Mutating an antibody Fv against a bacterial DUF433 domain

The binder covers a patch of helices and neighbouring loops on a bacterial DUF433 domain-containing protein. Glutamates dot the helices, while the loops mix hydrophobic and charged side chains. All structures and binding outcomes here come from computational prediction, with nothing measured.

Target sequence: MAILDWSQCPAVESVPGRLGGAWVFRNTRMPVSAVFENLEAGASIEEIIEQFDITREQINAVLEFAARSLDPAHATKSSVDAHSV

Starting Fv: VH: DVQLQESGPSLVKPSQTLSLTCSVTGDSVTKGYWSWIRKFPGNRLEYMGYVSSDGTTGYNPSLKSRISITRDTSKNQYYLDLNSVTTEDTATYYCANSGPKYWGQGTLVTVSA VL: DIVLTQSPATLSVTPGNSVSLSCRASQSLSNALHWYQQKSHESPRLLIKAVFQRLSGIPSRFSGSGSGTDFTLSINSVETEDFGMYFCQQSFRHPYTFGGGTKLEIK

The predicted pose of the binder on its target:
Amino acid sequence: MAILDWSQCPAVESVPGRLGGAWVFRNTRMPVSAVFENLEAGASIEEIIEQFDITREQINAVLEFAARSLDPAHATKSSVDAHSV
Amino acid sequence: DVQLQESGPSLVKPSQTLSLTCSVTGDSVTKGYWSWIRKFPGNRLEYMGYVSSDGTTGYNPSLKSRISITRDTSKNQYYLDLNSVTTEDTATYYCANSGPKYWGQGTLVTVSA
Amino acid sequence: DIVLTQSPATLSVTPGNSVSLSCRASQSLSNALHWYQQKSHESPRLLIKAVFQRLSGIPSRFSGSGSGTDFTLSINSVETEDFGMYFCQQSFRHPYTFGGGTKLEIK
Repeated sequence: MAILDWSQCPAVESVPGRLGGAWVFRNTRMPVSAVFENLEAGASIEEIIEQFDITREQINAVLEFAARSLDPAHATKSSVDAHSV
Repeated sequence: DVQLQESGPSLVKPSQTLSLTCSVTGDSVTKGYWSWIRKFPGNRLEYMGYVSSDGTTGYNPSLKSRISITRDTSKNQYYLDLNSVTTEDTATYYCANSGPKYWGQGTLVTVSA
Repeated sequence: DIVLTQSPATLSVTPGNSVSLSCRASQSLSNALHWYQQKSHESPRLLIKAVFQRLSGIPSRFSGSGSGTDFTLSINSVETEDFGMYFCQQSFRHPYTFGGGTKLEIK
């Protein structure tokens, strides 16, 4: 099963030695996973912006990226990157 | 900066409705989340509920149907109504915004016969 | 409701020493854990949000750590102005809940 390749999302980064290499919003310590988990738990986008000091544009970027990965018409290469060390 | 100020009675009799007003300056009550939080004797804090930017409310289930949070955007105020109070509702009541980061000074409400 | 358990209930410390305050959650919070200070006769003051993020104007001797269900507020070299109540709060699921608090007092 292919894993979504977050390296293709320009709004996020993974920094070695920070939060175990988790994908975070660029220039923050906010995990991308926390946005999805808080949305699942019922948080509004406004609550997430206020609590985590991330912008609506940052949230929209990761939502759009995830949504495009599910659309066969826009999918390109599978999301798995075999070059991780 | 956002400033919040609670106002209302300091003494309410059992079975009555506790009604408080939060007056807001420095931002609009149509933006963000506007909450009521109370602190009981013994330092226990309880998040009571909120009204959001689109007027949606969310209430702590422990308060069930006793609570109502409303707003008046023309006055830039929002309100707490807590029905059928008992002495167990004696607490310091705070209005708050943004997570909350901004808090009012708090107002002590005593419920006593 | 998500229960937050703070320990210890009271922490006596000599100024200049360092302390750690514990907050444990009944379920994973996904970084939606925040720390407040409340001194006598004051409103709560947000110190740290989202586990790690110290607010502007909060001294660097305050720091947060943890993940999942276990979170810690650390105060390096406690100052006399730091005595008071400390609360953790979760914003992962409504209703938001607070911990029972830790009283930091002079030894």

Residues are numbered sequentially along each chain, not by an antibody scheme. At the start, the light chain supplies most of the interface, with CDR-L1 and CDR-L3 on the target's helices and CDR-L2 toward its loops. Each variant is made from, and compared with, the best design so far, called the incumbent.

The first variant changes light-chain His34 to Leu and Tyr96 to Gln, and predicted affinity is about the same. His34, in CDR-L1, only grazes target Gln51, while Tyr96, in CDR-L3, hydrogen-bonds to target Glu47 and Gln51. Neither replacement keeps a steady contact, so those bonds appear dispensable here. The starting design remains the incumbent.

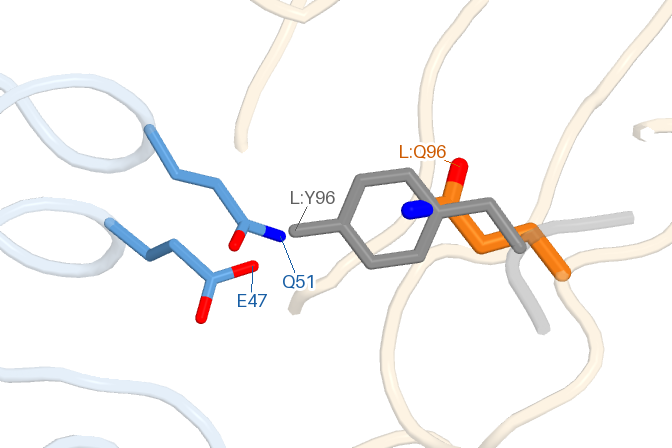
Light-chain Tyr96 to Gln beside target Glu47 and Gln51, with the old side chain gray, the new one orange and target residues blue. Dashes in these pictures mark polar contacts in a single prediction; the text goes by what most predictions agree on, which may be fewer bonds.

With light-chain Phe52 to Ile and Ser91 to Gly, the modelled interaction is essentially unchanged. CDR-L2 loses its contact with target Leu19 and Arg29, and CDR-L3 loses Ser91's hydrogen bond to Gln51. The pose shifts: light-chain Ser30 leaves target Glu37 and Asn38 for Met30, and the heavy-chain Gly99 backbone bonds to Gln51. The new contacts may offset the losses. The incumbent stays.

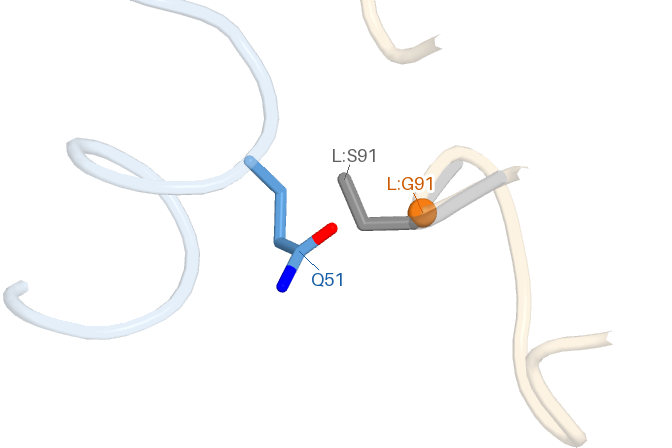
Light-chain Ser91 to Gly near target Gln51, with the old binder laid onto the new pose.

Light-chain Gln53 to Ile is computed to be favorable. This CDR-L2 glutamine rests against target Asp53 alone, whereas isoleucine also reaches target Phe52, and the neighbouring light-chain Phe52 picks up target Met30. A branched hydrocarbon probably suits the nonpolar surface beside the aspartate. This variant becomes the incumbent.

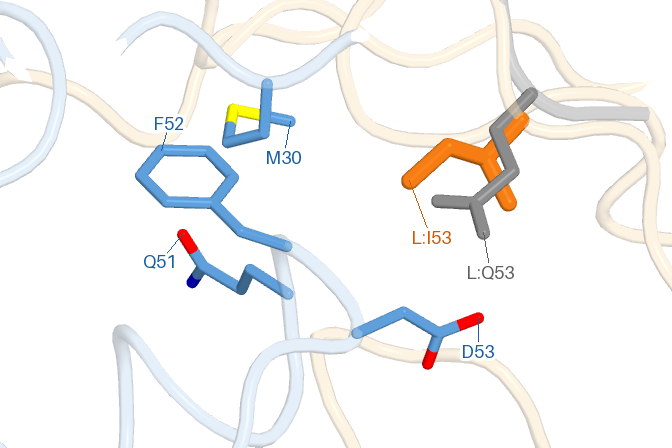
Light-chain Gln53 to Ile among target Met30, Gln51, Phe52 and Asp53.

Light-chain Lys49 to Ser together with Ala50 to Arg makes predicted affinity much lower. In the incumbent, framework Lys49 forms a salt bridge with target Asp53, bonds to the Glu50 backbone and lies along Gln51, while CDR-L2 Ala50 sits against target Phe52. The variant cannot be placed reliably, so its contacts are unknown. Losing the lysine or crowding the alanine's site could be responsible, and both mutations are dropped.

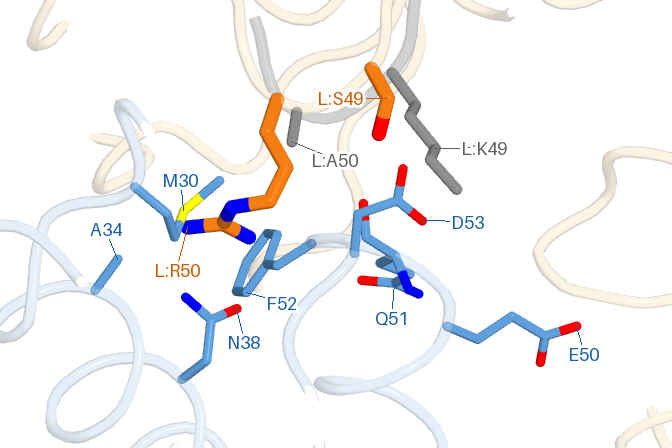
Light-chain Ala50 to Arg and Lys49 to Ser, laid onto the earlier design's pose, near target Glu50, Gln51, Phe52 and Asp53.

When light-chain Lys49 goes to Arg and Phe92 to Ile, the modelled interaction gets weaker. Arginine keeps the bond to the target's Glu50 backbone but not the Asp53 salt bridge, despite its positive charge. In CDR-L3, Phe92 spans target Glu37, Asn38 and Ala41, and isoleucine reaches only Ala41. New heavy-chain contacts with target Glu46 apparently fail to compensate, and the incumbent holds.

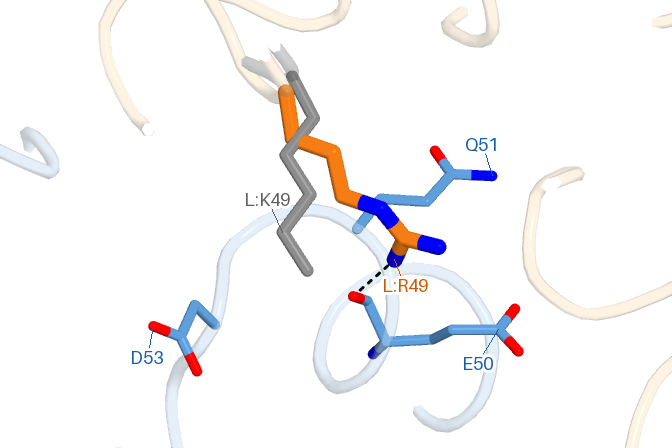
Light-chain Lys49 to Arg beside target Glu50, Gln51 and Asp53.

On its own, light-chain Phe92 to Val is computed to be strongly unfavorable. Valine loses target Glu37 and merely brushes Asn38 and Ala41, and farther away light-chain Ile53 slips off target Asp53. The broad ring seems to cover the helix in a way a short branched side chain cannot. Phe92 stays.

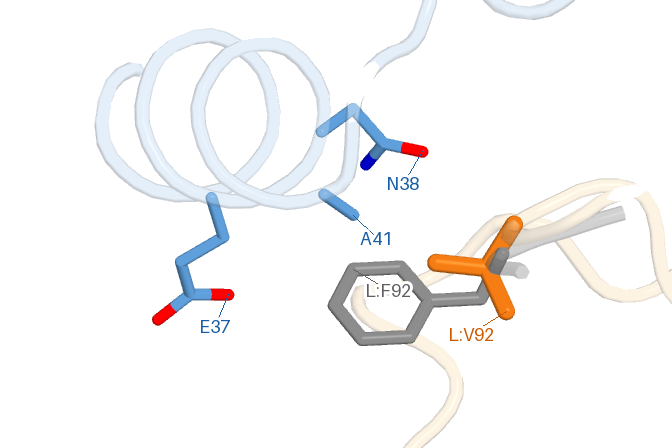
Light-chain Phe92 to Val facing target Glu37, Asn38 and Ala41.

Heavy-chain Ser52 to Asp with light-chain Asn31 to Tyr gives higher predicted affinity. The CDR-H2 position has no steady target contact before or after. In CDR-L1, Asn31 touches target Pro31 and Ala34, and tyrosine keeps only Pro31. Light-chain His94 gains a hydrogen bond to target Glu47, while heavy-chain Ser98 loses one to Glu50. Aromatic rings often sit well on proline, but the contacts do not clearly explain the gain or assign it to either mutation. Both enter the incumbent.

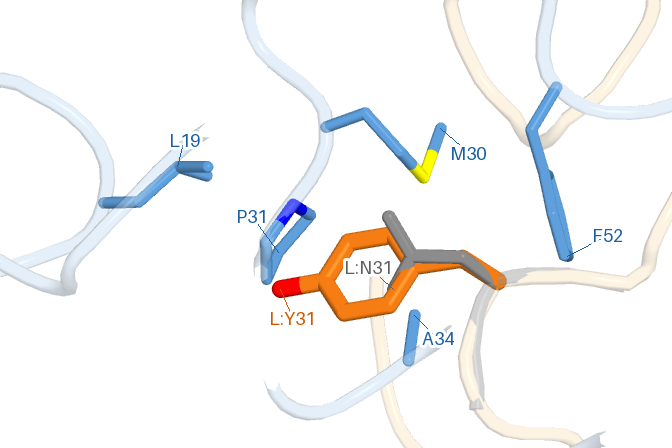
Light-chain Asn31 to Tyr near target Leu19, Met30, Pro31, Ala34 and Phe52.

The modelled interaction gets much weaker with light-chain Ala32 to Ile. This CDR-L1 alanine scarcely meets target Asn38 and Phe52, and isoleucine presses against both as well as Gln51. However, heavy-chain Tyr33 loses its bond to target Ser44, and light-chain His34 loses Gln51. The added bulk probably disturbs the seating of the Fv, so extra local contact can cost more than it brings. Alanine is kept.

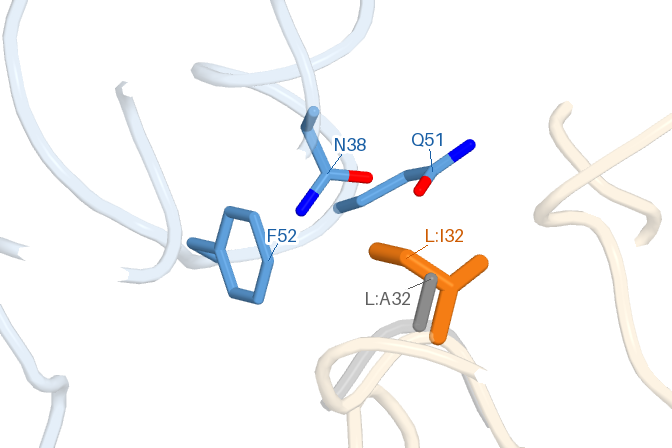
Light-chain Ala32 to Ile against target Asn38, Gln51 and Phe52.

Pairing light-chain His34 to Thr with Ala50 to Tyr is computed to be very unfavorable. The original residues lie against target Gln51 and Phe52, respectively, and the variant has no dependable binding position from which to read new contacts. Crowding at position 50 would fit both this result and the earlier arginine, though neither substitution is tested alone. The incumbent is retained.

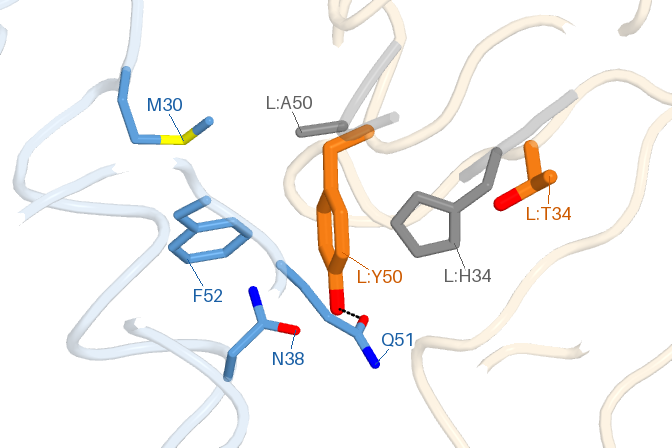
Light-chain Ala50 to Tyr and His34 to Thr near target Met30, Asn38, Gln51 and Phe52.

Light-chain Ser30 to Ala leaves predicted affinity about level. The CDR-L1 side chain gives up its hydrogen bond to target Glu37 but still touches that residue, and the backbone bond to Asn38 survives. The hydroxyl seems to add little, perhaps because water serves the glutamate equally well. The incumbent keeps its serine.

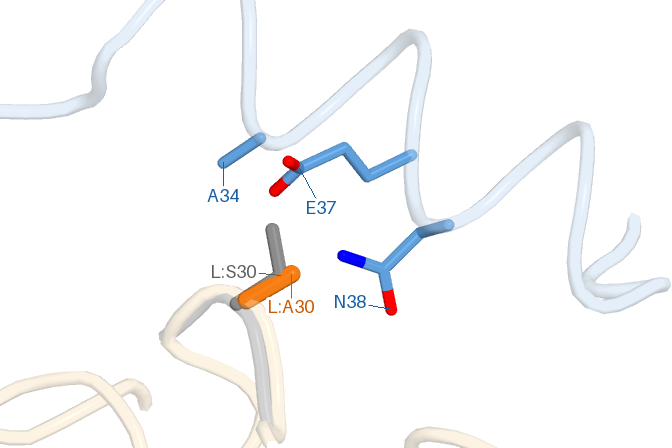
Light-chain Ser30 to Ala beside target Ala34, Glu37 and Asn38.

For light-chain Tyr31 to Ala plus Tyr96 to Phe, predicted affinity is lower. Alanine touches target Met30 in place of Pro31. Phenylalanine, lacking the hydroxyl, loses the bonds to target Glu47 and Gln51, and light-chain His94 also lets go of Glu47. Since the earlier Gln96 variant sheds Tyr96's bonds without penalty, losing Tyr31 is a plausible cause, though unproven. Neither mutation is adopted.

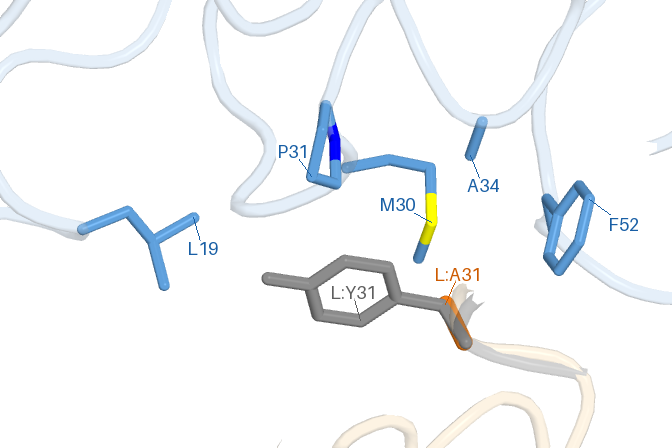
Light-chain Tyr31 to Ala near target Leu19, Met30, Pro31, Ala34 and Phe52.

Light-chain Tyr96 to Arg is computed to be roughly neutral. A salt bridge to target Glu47 replaces the hydrogen bonds to Glu47 and Gln51, and heavy-chain Ser98 no longer rests on target Glu50. Charge pairing here appears to be an even trade, so the incumbent stands.

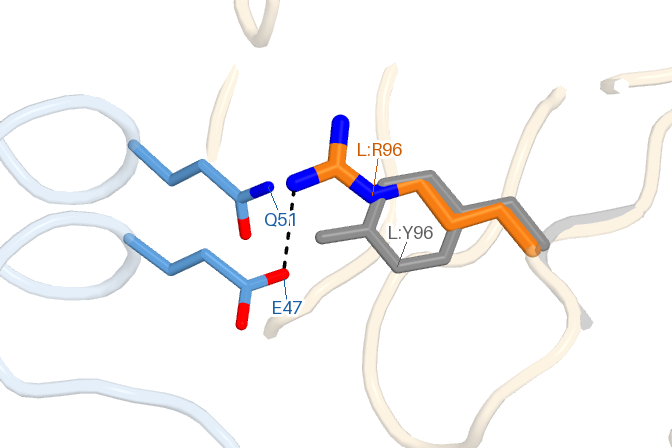
Light-chain Tyr96 to Arg beside target Glu47 and Gln51.

Heavy-chain Ser98 to Arg with light-chain Lys49 to Leu makes the modelled interaction far weaker. The CDR-H3 arginine touches target Glu50, as serine does, without forming a salt bridge. Leucine contacts target Gln51, Phe52 and Asp53 but cannot reproduce lysine's salt bridge or its bond to the Glu50 backbone. Losing that charged anchor may be the cost, although the arginine could contribute. The pair is discarded.

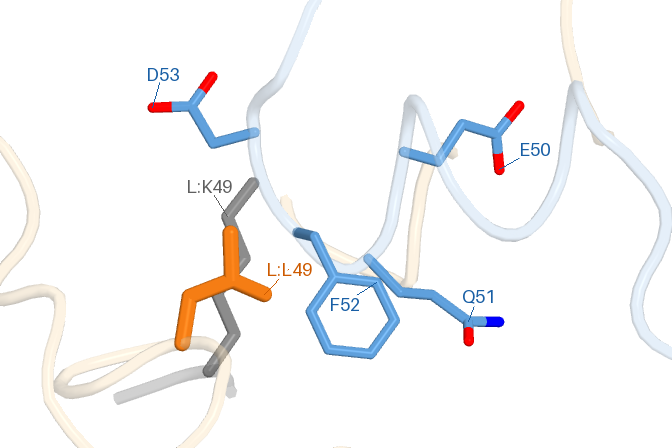
Light-chain Lys49 to Leu among target Glu50, Gln51, Phe52 and Asp53.

Predicted affinity drops sharply with heavy-chain Tyr33 to Phe and light-chain Phe52 to Pro. In CDR-H1, phenylalanine lies against target Glu46 and Glu47 but loses tyrosine's hydrogen bond to Ser44. Proline gives up the contact with target Arg29 and may also distort CDR-L2. Either change could account for the drop, and the incumbent is unchanged.

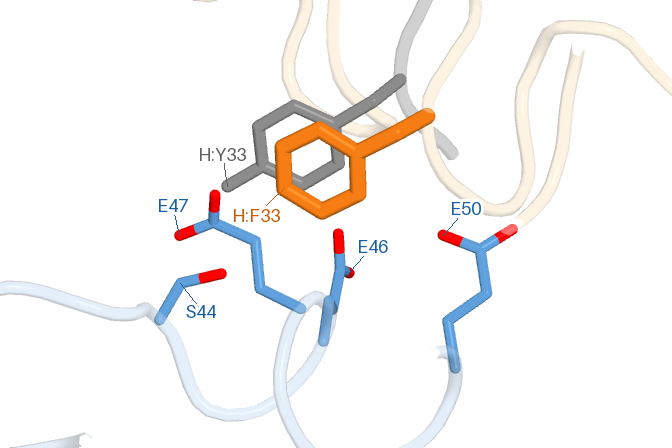
Heavy-chain Tyr33 to Phe near target Ser44, Glu46, Glu47 and Glu50.

Light-chain Phe92 to Ile combined with His94 to Glu is computed to be markedly unfavorable. Isoleucine touches target Asn38 and Ala41 but again misses Glu37. At position 94, also in CDR-L3, a hydrogen bond to target Glu47 gives way to a negative charge beside that carboxylate. Reduced coverage and repulsion probably both count, and neither mutation is kept.

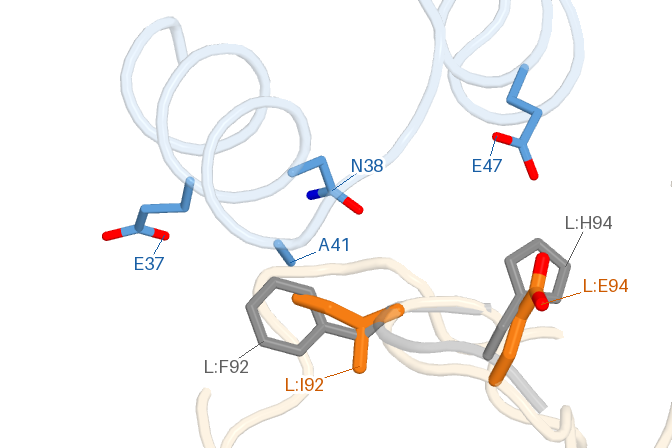
Light-chain Phe92 to Ile and His94 to Glu facing target Glu37, Asn38, Ala41 and Glu47.

With heavy-chain Tyr33 to Arg and light-chain Phe52 to Trp, the modelled interaction gets stronger. Arginine trades the bond to target Ser44 for a salt bridge with Glu47. Tryptophan covers target Leu19 as well as Arg29, where the incumbent's phenylalanine reaches only Arg29. Light-chain His94 releases Glu47, and heavy-chain Ser53 loses its bond to target Glu46. Charge complementarity and a wider ring are both plausible contributors, and the pair forms the new incumbent.

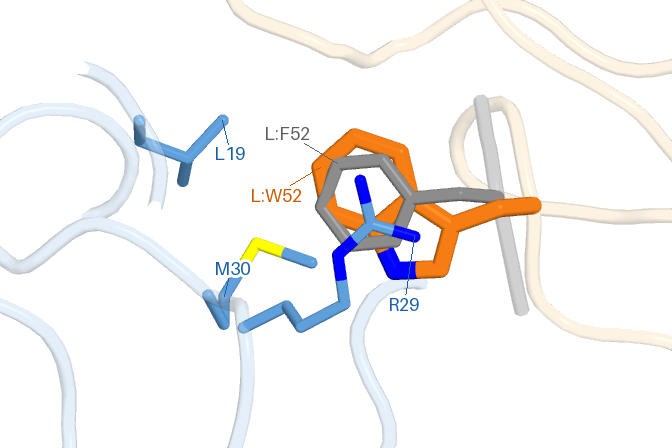
Light-chain Phe52 to Trp beside target Leu19, Arg29 and Met30.

Heavy-chain Gly58 to Tyr with light-chain His94 to Lys makes little difference to predicted affinity. Neither the CDR-H2 nor the CDR-L3 position holds a steady target contact, before or after. Lysine may offer little because heavy-chain Arg33 already pairs with target Glu47. The incumbent stays.

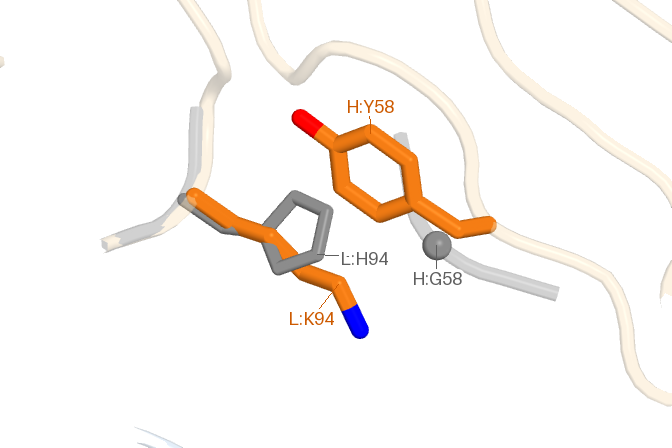
Light-chain His94 to Lys and heavy-chain Gly58 to Tyr, with no target residue close enough to draw.

Light-chain Gln53's replacement is itself changed in Ile53 to His, and predicted affinity is lower. Histidine hydrogen-bonds to target Asp53 but gives up isoleucine's packing with target Phe52 and Asp53, and light-chain Lys49 loses contact with Gln51. As with the original glutamine, a polar side chain seems to serve less well than nonpolar contact. Isoleucine remains.

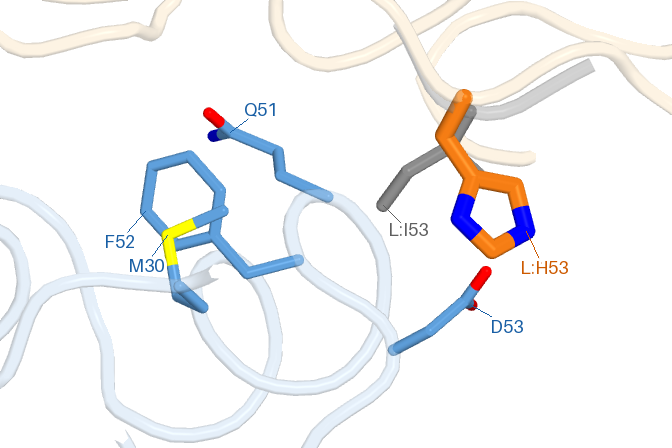
Light-chain Ile53 to His among target Met30, Gln51, Phe52 and Asp53.

The best design overall carries heavy-chain Tyr33 to Arg and Ser52 to Asp, with light-chain Asn31 to Tyr, Phe52 to Trp and Gln53 to Ile. Its predicted affinity is far higher than the starting design's, and its interface is modelled with confidence.

Final Fv: VH: DVQLQESGPSLVKPSQTLSLTCSVTGDSVTKGRWSWIRKFPGNRLEYMGYVDSDGTTGYNPSLKSRISITRDTSKNQYYLDLNSVTTEDTATYYCANSGPKYWGQGTLVTVSA VL: DIVLTQSPATLSVTPGNSVSLSCRASQSLSYALHWYQQKSHESPRLLIKAVWIRLSGIPSRFSGSGSGTDFTLSINSVETEDFGMYFCQQSFRHPYTFGGGTKLEIK

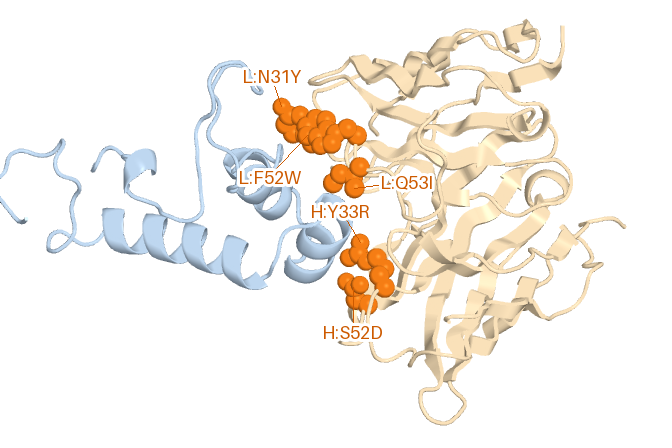
The final complex, with the target pale blue, the binder pale orange and side chains that differ from the start as orange spheres.

The predictions favor broad, mostly nonpolar coverage by the light chain. The clearest cases are an aromatic ring at position 92 across target Glu37, Asn38 and Ala41, and isoleucine at 53 against target Phe52 and Asp53. Light-chain Tyr31 on target Pro31 and Trp52 on Leu19 and Arg29 fit the pattern, though each arrives with a partner mutation.

They also favor well-placed positive charge: light-chain Lys49 at target Asp53 and the Glu50 backbone, and heavy-chain Arg33 at Glu47, both supported by paired mutations only. Light-chain Arg93 bridges to target Glu40 but is never varied. Added charge is no general remedy, since arginine at light-chain 96 brings no predicted gain, and the side-chain hydrogen bonds at light-chain 30 and 96 appear replaceable.

The modelled results argue against bulk at light-chain 32 and probably 50, where alanine sits close to target Phe52. They also disfavor smaller aliphatic residues at light-chain 92 and polar ones at 53, and, less certainly, proline at light-chain 52 and an acidic side chain facing target Glu47.